Sequence changes in an antibody Fv against a nitrogen fixation protein

The target is a nitrogen fixation protein from Alphaproteobacteria: MTTLTCPSAPASPGAVLLGMKGAEGRIVPLRTRMEVDAEFLASASRQGPPEARMRFASPCRSEGCAQWTGTACGIIQRVLDHIDRLPDPPLLAETLPPCTIRQSCRWFSDRGRPACAACDLVVTDQVAAGS

The starting Fv, with its heavy (H:) and light (L:) chains each numbered sequentially, is: VH: QVQLVQSGAEVKKPGASVKVSCKASGYNFLDGYLHWVRQAPGQGLEWMGRIKPESGKTKYAPRLQDRVTMTRDTSTSTVYMELSSLRSEDTAVYYCARLNSNKDSYWGQGTTVTVSS VL: DVVMTQSPLSLPVTLGQPASISCKSSQSLVLLLGLNMLNWFQQRPGQSPRRLIYWASRRDSGVPDRFSGSGSGTDFTLKISRVEAEDVGVYYCMQSLQFPMTFGQGTRLEIK

In silico complex, binder last:
């Protein structure tokens, strides 16, 4: 497998729903992963962008992604850089949460365990202007 | 259960130093940071600084950086805050706290330091 | 330093009625990806402070759901949907985006 998986992909038909935003504002993984279709997304969009509440996975587009830095995913790079500057950074758990895409995850490949420690903080509703 | 237990009340004269201890238990002492926050009588809260117990690395509030020193002893799971050249305006309750932005917070019981002539 | 300004500073409320406290920061508290590094603390009389809310809207464990936080950027609100006798105390907002971390002046909540 040479194609890595984006763990914070846009809500589009064929993407895999990985988790949903819980009451505490973190992404809570679903027990059953589900490939979504246009009908699901139309229903989910009635209450705003699905990316504000849901986490999706799809193949990483690397050079084809607006967030690509030229060598790595810019999203996780910027998140970790900002976290490192915080007065009270989030803790890296002694054990990582279960993750079914870790072996192929773009963020884990790029930044390792720190990426996983920050993963559930990311809300995909971040869309760069003109991307 | 997480506990932060501080040393007892202190009475000091101006110009002296005070060293307050904070013993942590119920979690991995090396995870995250411990912070010191003080509260003068009838006043609000002031962040003084933090220490990372794993490395001993510190960061202090600019107003206090010339007078405050924070240290830790990993063998006893204890952090210390020392404030030198005490003034009457340093009279306050001093708290240690585990704030960790993605975990529940925990605070010590507070240590009253009174600076009077 | 980031200046945190609370209003009101004194908040008398009738038991069972809602309460609302405003906190404004002198600069945006948005971390990348929309997280707001704003915390709310409660200090009951004679006790250590207790965090109620972190990241503007997330409750600590054991905090009753009558407490809610909202807001983004520079404007934040703590709401108590129905004030109970145990809610008496001083409430502080705090920014955790930049050194030094800074608190608001505090809002004293009292039952009238």
């Amino acid at each position: 497998m040479t194609t890595l998986t984006c763990p914070s992909a846009p809500a589009s038909p064929g993407a895999v729903l990985l988790g949903m935003k819980g009451a505490e504002g973190r992404i809570v993984p679903l027990r059953t992963r589900m490939e979504v279709d246009a009908e699901f997304l139309a229903s989910a969009s009635r209450q705003g962008p699905p990316e504000a509440r849901m986490r999706f996975a799809s193949p990483c587009r690397s050079e084809g992604c607006a967030q690509w830095t030229g060598t790595a995913c810019g999203i996780i790079q910027r998140v970790l850089d900002h976290i490192d500057r915080l007065p009270d950074p989030p803790l890296l758990a002694e054990t990582l949460p279960p993750c079914t895409i870790r072996q192929s995850c773009r963020w884990f490949s790029d930044r390792g365990r720190p990426a996983c420690a920050a993963c559930d903080l990311v809300v995909t509703d971040q869309v760069a202007a003109g991307s | 259960q997480v506990q932060l237990v501080q040393s007892g009340a202190e009475v000091k004269k101006p110009g002296a130093s005070v060293k307050v201890s904070c013993k942590a238990s119920g979690y991995n002492f090396l995870d995250g940071y411990l912070h010191w926050v003080r509260q003068a009588p009838g006043q609000g809260l002031e962040w003084m600084g933090r220490i990372k117990p794993e490395s001993g690395k510190t960061k202090y509030a600019p107003r206090l950086q010339d007078r405050v020193t924070m240290t830790r002893d990993t063998s006893t799971s204890t952090v210390y805050m020392e404030l030198s050249s005490l003034r009457s305006e340093d009279t306050a309750v001093y708290y240690c706290a585990r704030l960790n932005s993605n975990k529940d917070s925990y605070w010590g019981q507070g240590t009253t330091v009174t600076v009077s002539s | 330093d980031v200046v945190m300004t609370q209003s009101p500073l004194s908040l008398p409320v009738t038991l069972g009625q809602p309460a609302s406290i405003s906190c404004k920061s002198s600069q945006s508290l948005v971390l990348l990806l929309g997280l707001n590094m704003l915390n709310w603390f409660q200090q009951r009389p004679g006790q250590s402070p207790r965090r109620l809310i972190y990241w503007a809207s997330r409750r600590d464990s054991g905090v009753p759901d009558r407490f809610s936080g909202s807001g983004s950027g520079t404007d934040f609100t703590l709401k108590i949907s129905r004030v109970e006798a145990e809610d008496v105390g001083v409430y502080y907002c705090m920014q955790s985006l930049q050194f030094p971390m800074t608190f608001g002046q505090g809002t004293r909540l009292e039952i009238k």

All structures and outcomes here come from a model's predictions, not from measurements.

1. Q: The first variant changes H:arginine 50 to isoleucine in CDR-H2. The starting design cannot be placed reliably on the target, so the arginine's contacts are unknown. How does predicted binding shift, if at all? A: It shifts downward, and the start remains the working design. The variant has no reliable placement either, so contacts cannot explain the loss.

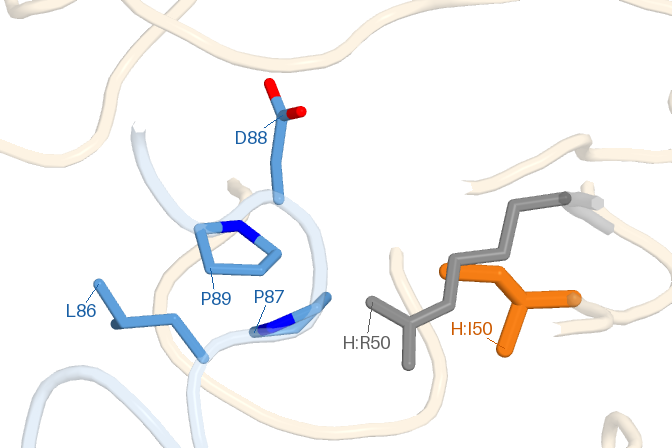
H:arginine 50 (gray) to isoleucine (orange), with target Leu86, Pro87, Asp88 and Pro89 in blue. Throughout, dashed lines are the polar contacts of just the one model drawn; only those that persist from model to model count as bonds in the text.

2. Q: This variant changes L:leucine 97 to histidine in CDR-L3, where the leucine has no known partners. Is it a predicted improvement or a regression? A: Neither; it performs about on par and is not carried forward. The binding mode remains uncertain with the more polar side chain.

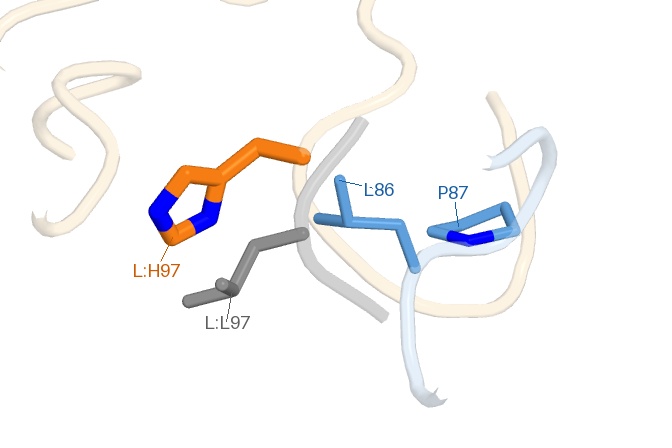
L:leucine 97 to histidine, with target Leu86 and Pro87.

3. Q: Changing L:serine 96 to glycine removes a small CDR-L3 side chain whose contacts are also unknown. Would you keep it or drop it? A: Either way; predicted binding hardly moves, and the serine stays. No dependable complex emerges, but the result suggests that the hydroxyl contributes little at this stage.

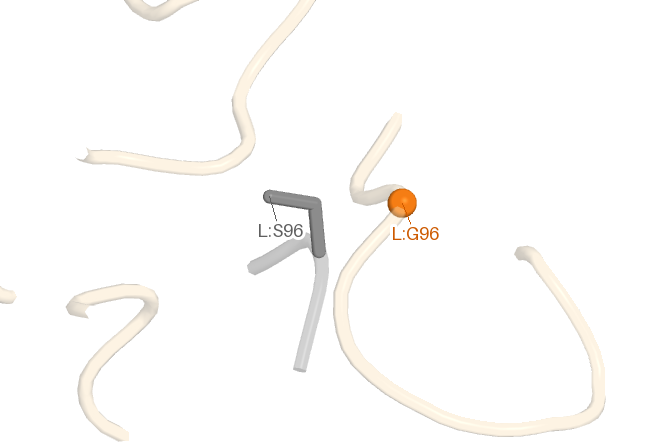
L:serine 96 to glycine, with no target residue close enough to be drawn.

4. Q: This variant combines H:arginine 50 to threonine, L:glycine 34 to threonine in CDR-L1, and L:serine 96 to tyrosine. None of the old residues has established contacts. Is the effect on predicted affinity enhancing, neutral or detrimental? A: Detrimental, so all three are discarded. The placement is still uncertain, and the loss cannot be assigned to any one change.

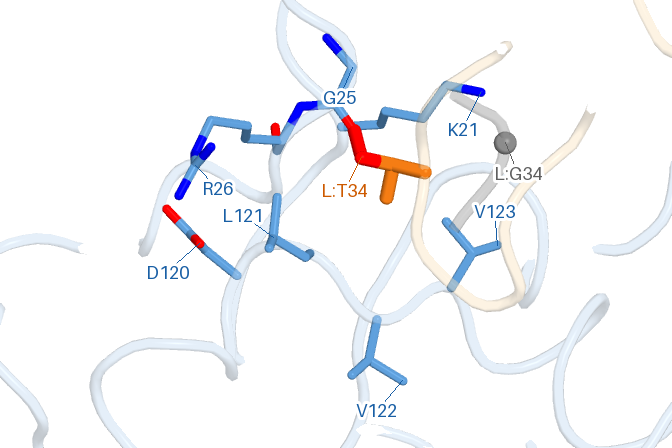
L:glycine 34 to threonine, with the old binder laid onto the new pose near target Lys21, Gly25, Arg26 and Asp120 through Val123.

5. Q: Changing H:asparagine 100 to lysine puts a long, positive side chain in CDR-H3, replacing a short amide with no known partners. Is the variant expected to bind any differently? A: Yes, more weakly, so the asparagine stays. Length or charge could be responsible, but there is no trustworthy structure to show which.

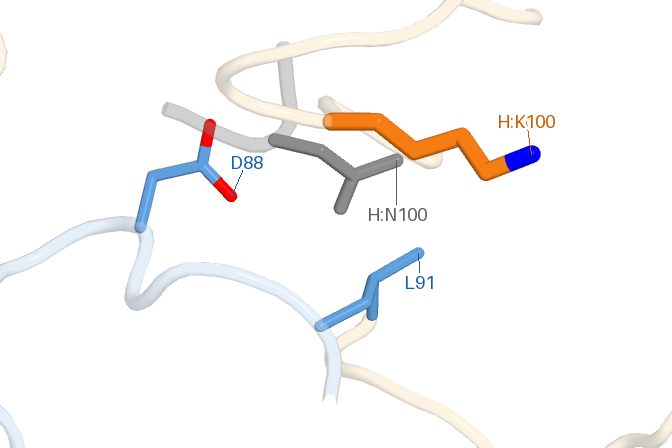
H:asparagine 100 to lysine, with target Asp88 and Leu91.

6. Q: Next door in CDR-H3, where contacts are equally uncertain, the change is H:serine 101 to isoleucine. Does modelled binding shift? A: It shifts downward, and the serine is retained. A bulky side chain may suit this spot less well than a small one, though the unresolved binding mode leaves that a guess.

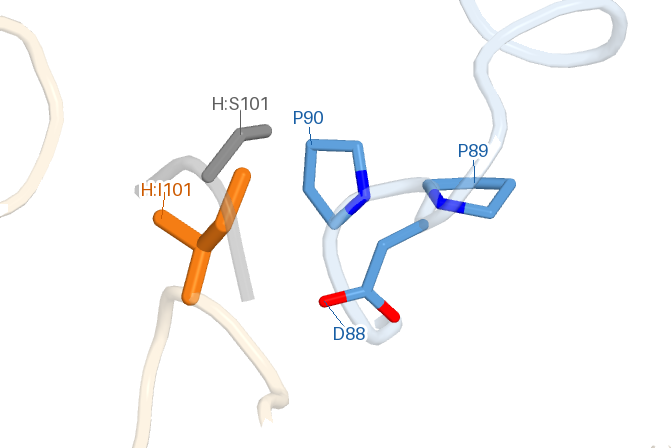
H:serine 101 to isoleucine, with target Asp88, Pro89 and Pro90.

7. Q: In CDR-L2, L:arginine 58 to asparagine exchanges a positive side chain of unknown contacts for a shorter, neutral one. For predicted binding, is that an improvement or a regression? A: An improvement, and this becomes the working design. The binder now has a defined position, with L:Asn58 just grazing target Glu24. The smaller residue may be easier to accommodate, but so slight a contact does not explain the gain.

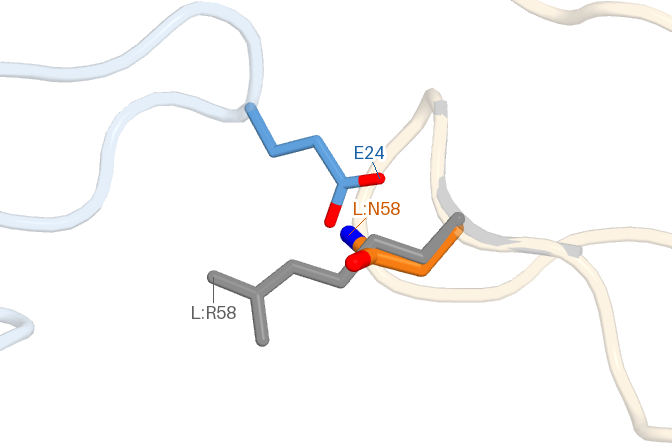
L:arginine 58 to asparagine, with the old binder laid onto the new pose near target Glu24.

8. Q: This variant combines H:serine 101 to lysine, L:tryptophan 55 to aspartate in CDR-L2, and L:leucine 97 to serine. H:Ser101 has backbone-mediated hydrogen bonding with target Asp88, L:Trp55 lies against target Arg26 and Leu121, and L:Leu97 brushes target Leu86 and Pro87. Would you keep the set or drop it? A: Drop it; predicted binding suffers. The binder no longer settles into a reliable position. Losing the tryptophan's broad packing surface is a plausible cause, but the other changes could also be responsible.

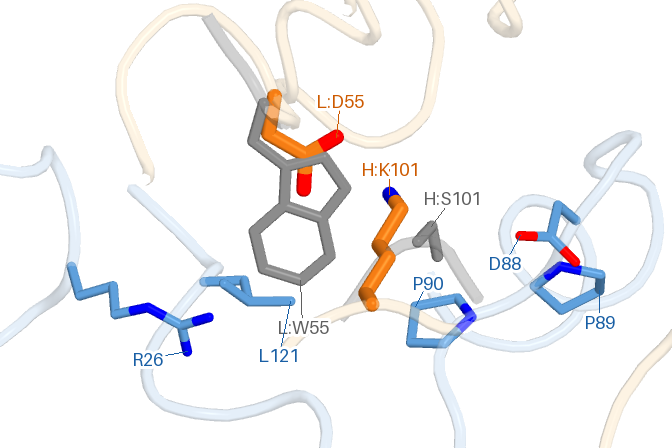
H:serine 101 to lysine and L:tryptophan 55 to aspartate, laid onto the earlier design's pose with target Arg26, Asp88, Pro89, Pro90 and Leu121.

9. Q: The change is H:asparagine 102 to phenylalanine in CDR-H3. The asparagine rests on target Pro90 and hydrogen-bonds to the backbone of target Leu91. How would you classify the effect on computed affinity? A: Detrimental, so the working design stands. The variant cannot be placed with confidence. A phenylalanine side chain cannot supply the hydrogen bond, and in this sequence background it apparently gains too little in return.

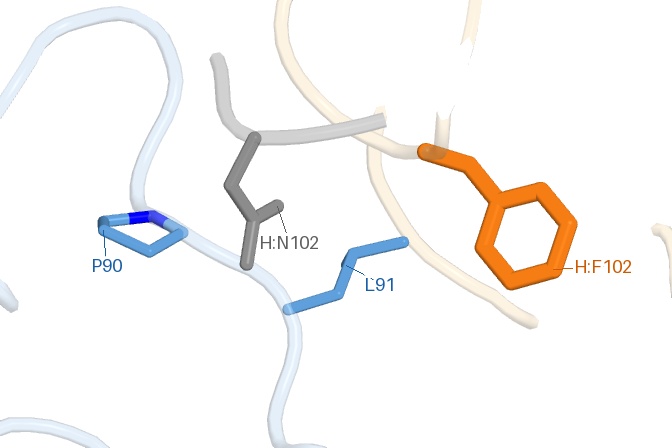
H:asparagine 102 to phenylalanine, laid onto the earlier design's pose with target Pro90 and Leu91.

10. Q: Changing H:tyrosine 33 to phenylalanine in CDR-H1 removes the hydroxyl from a ring that sits against target Pro89. Would the modelled binding be any different? A: No, essentially not, and the tyrosine stays. The phenylalanine meets the same proline, which suggests that the ring provides the useful contact. Aromatic faces generally pair well with proline rings.

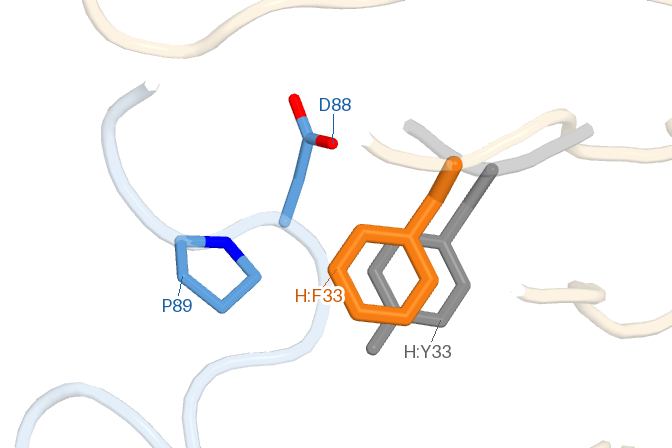
H:tyrosine 33 to phenylalanine, with target Asp88 and Pro89.

11. Q: In CDR-L1, L:glycine 34 to histidine adds a side chain where the glycine only skims target Gln126. Which way does predicted binding shift, if at all? A: It shifts upward, and the histidine joins the working design. It hydrogen-bonds to the backbone of target Leu121 and leans on target Val123. Neighbouring L:Leu33 leaves target Val79 and Leu121 for Gln126. The gain probably comes from a ring that offers both polar bonding and packing where glycine offers little.

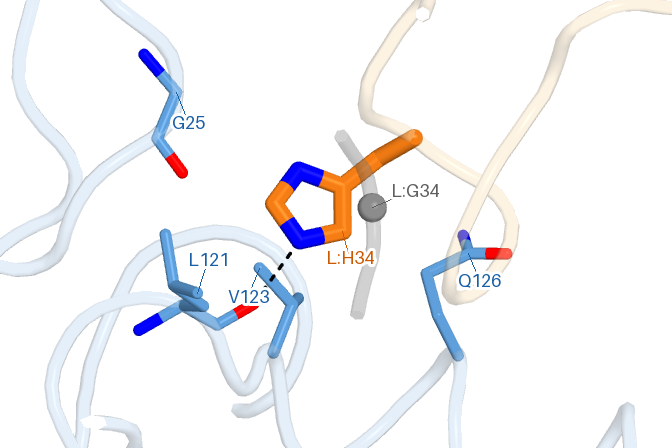
L:glycine 34 to histidine, with target Gly25, Leu121, Val123 and Gln126.

12. Q: This variant changes L:methionine 101 to isoleucine in CDR-L3, where the methionine contacts target Pro87. Is an improvement or a regression predicted? A: Neither; it is roughly on par, and the working design is unchanged. The isoleucine also covers target Pro87, while L:His34 picks up contact with target Gln126. Either hydrophobic side chain seems adequate for this proline.

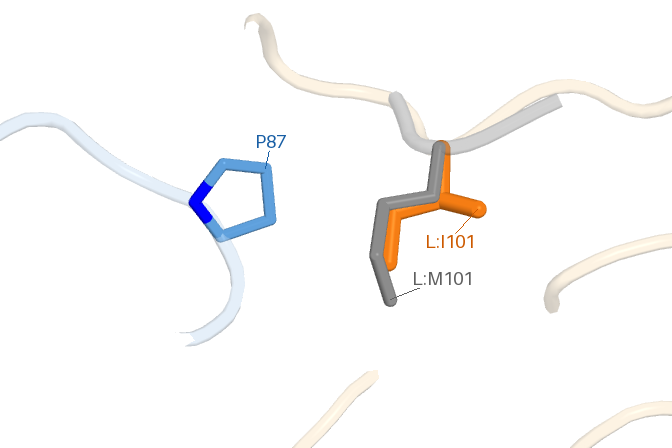
L:methionine 101 to isoleucine, with target Pro87.

13. Q: The change is H:histidine 35 to tyrosine in CDR-H1. The histidine sits against target Asp88 and hydrogen-bonds to it. Would you keep this variant or drop it? A: Drop it; computed binding suffers. The tyrosine retains both interactions and adds a hydrogen bond to the backbone of target Pro87, but H:Asn100 loses its backbone bond to target Asp88. The larger ring may disturb the fit around the aspartate by more than its extra bond repays.

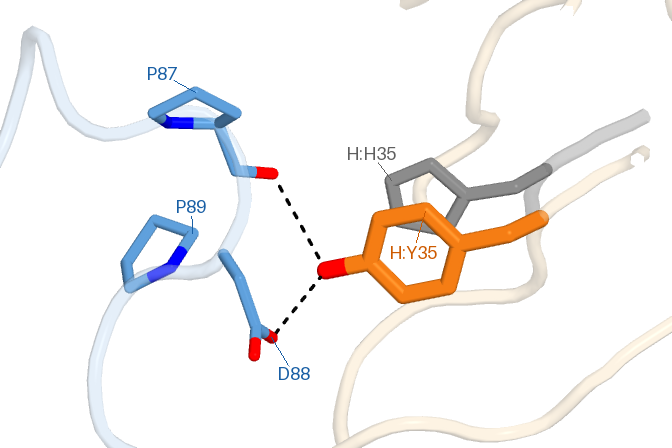
H:histidine 35 to tyrosine, with target Pro87, Asp88 and Pro89.

14. Q: This variant applies H:asparagine 102 to phenylalanine to the current working design. The asparagine still touches target Pro90 and bonds to the backbone of target Leu91. Is the effect on predicted affinity enhancing, neutral or detrimental? A: Strongly enhancing, and the change is carried forward. The ring packs against target Leu86 and Pro90, a nonpolar surface that plausibly rewards being covered. Elsewhere, H:Asp31 replaces H:Asn100 against target Leu91, L:His34 bonds to target Lys21, L:Leu33 moves from target Gln126 to Asp125, and L:Phe99 leaves target Leu86. Only L:His34 distinguishes this sequence from variant 9, so the histidine may steady an arrangement in which the ring can fit.

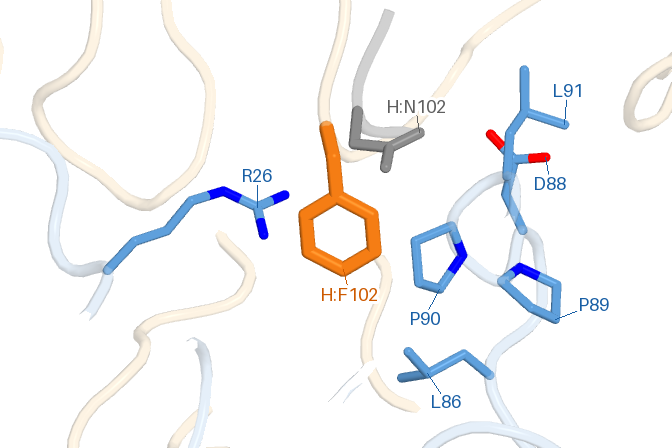
H:asparagine 102 to phenylalanine, with target Arg26, Leu86 and Asp88 through Leu91.

15. Q: This variant combines L:leucine 33 to glycine in CDR-L1 with L:serine 96 to aspartate and L:methionine 101 to isoleucine in CDR-L3. The leucine lies against target Asp125, the serine grazes target Leu86 and Pro87, and the methionine rests on that proline. Is it expected to bind any differently? A: Yes, far more strongly, and it becomes the working design. L:Gly33 only brushes target Gln126, while L:Asp96 and L:Ile101 keep their predecessors' contacts. Around target Asp88, H:Tyr33 and H:Asn100 gain packing, and a side-chain hydrogen bond from H:Asn100 replaces backbone bonds from H:Asn100 and H:Ser101. H:Asp31 loses contact with target Leu91. The binder may seat better around the aspartate, but no single change can take the credit.

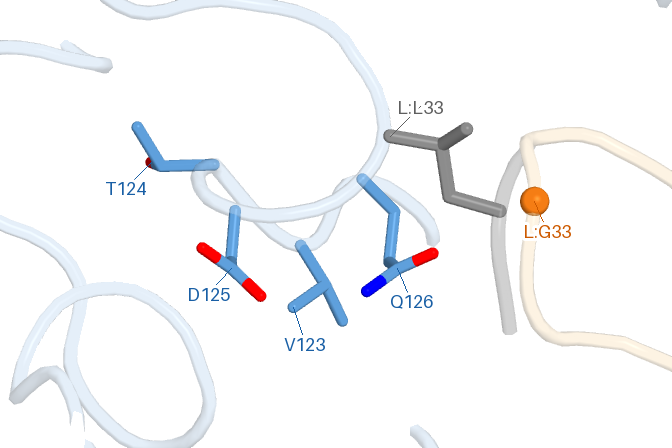
L:leucine 33 to glycine, with target Val123, Thr124, Asp125 and Gln126.

16. Q: In CDR-L1, L:leucine 31 to phenylalanine enlarges a side chain that meets target Leu86. How does predicted binding shift, if at all? A: It shifts downward, and the leucine stays. The ring reaches target His82 and Ile83 as well as Leu86, and nearby L:His34 and L:Leu35 gain contacts. However, H:Asn100 gives up its packing and side-chain bond with target Asp88 and its bond to the backbone of target Pro89, regaining only a backbone bond to the aspartate. The added bulk probably improves local coverage at the expense of the heavy chain's fit.

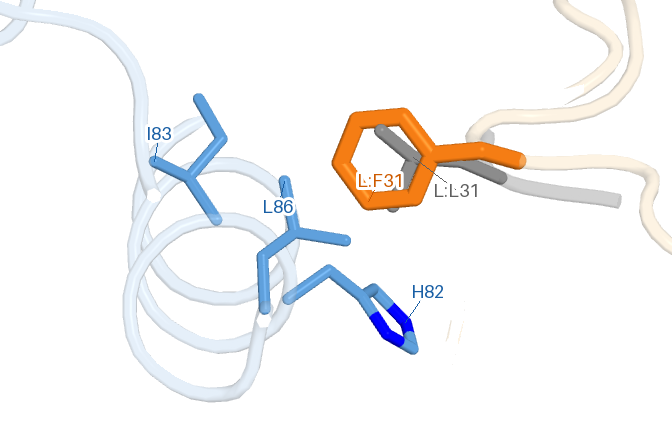
L:leucine 31 to phenylalanine, with target His82, Ile83 and Leu86.

The best design overall is variant 15, which has a confidently modelled interface and is predicted to bind far better than the start. It carries the new residues H:Phe102, L:Gly33, L:His34, L:Asn58, L:Asp96 and L:Ile101.

Its sequence is: VH: QVQLVQSGAEVKKPGASVKVSCKASGYNFLDGYLHWVRQAPGQGLEWMGRIKPESGKTKYAPRLQDRVTMTRDTSTSTVYMELSSLRSEDTAVYYCARLNSFKDSYWGQGTTVTVSS VL: DVVMTQSPLSLPVTLGQPASISCKSSQSLVLLGHLNMLNWFQQRPGQSPRRLIYWASNRDSGVPDRFSGSGSGTDFTLKISRVEAEDVGVYYCMQDLQFPITFGQGTRLEIK

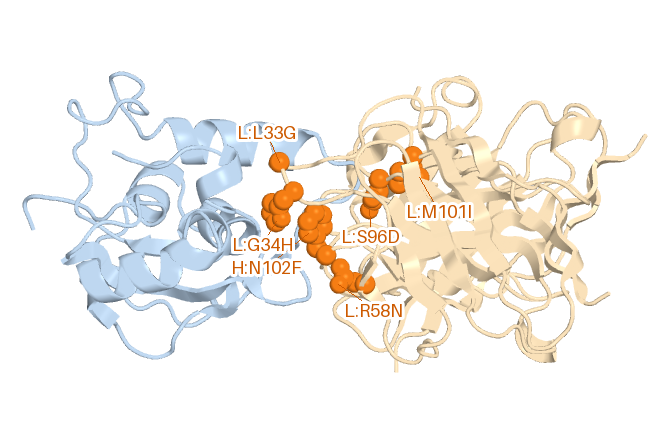
The whole final complex, with the target pale blue, the binder pale orange and the side chains that differ from the start as orange spheres.

The predictions favor a binder that surrounds the target loop from Leu86 to Leu91. Target Asp88 is best served by compact hydrogen-bonding side chains, H:His35 and H:Asn100, while H:Arg50 bonds to the backbone of target Pro87. The loop's nonpolar parts call for rings and hydrophobic groups: tyrosine or phenylalanine at H:33 against target Pro89, L:Phe99 and either isoleucine or methionine at L:101 against target Pro87, and L:Leu31 against target Leu86. H:Phe102 spans target Leu86, Pro89, Pro90 and Leu121, but among these variants it is favored only alongside L:His34.

At a second patch, the predictions favor that histidine against target Leu121 and Val123, with L:Leu32, L:Leu35 and L:Trp55 adding hydrophobic cover on the leucine. L:Tyr54 and L:Asn58 provide neutral hydrogen-bonding partners for target Glu24. L:Gly33 and L:Asp96 are supported only as part of their combination with L:Ile101.

The predictions disfavor isoleucine at H:50 or H:101, lysine at H:100, tyrosine at H:35 and phenylalanine at L:31. The last two suggest that extra contacts are not worth having when they disturb the hydrogen bonds around target Asp88.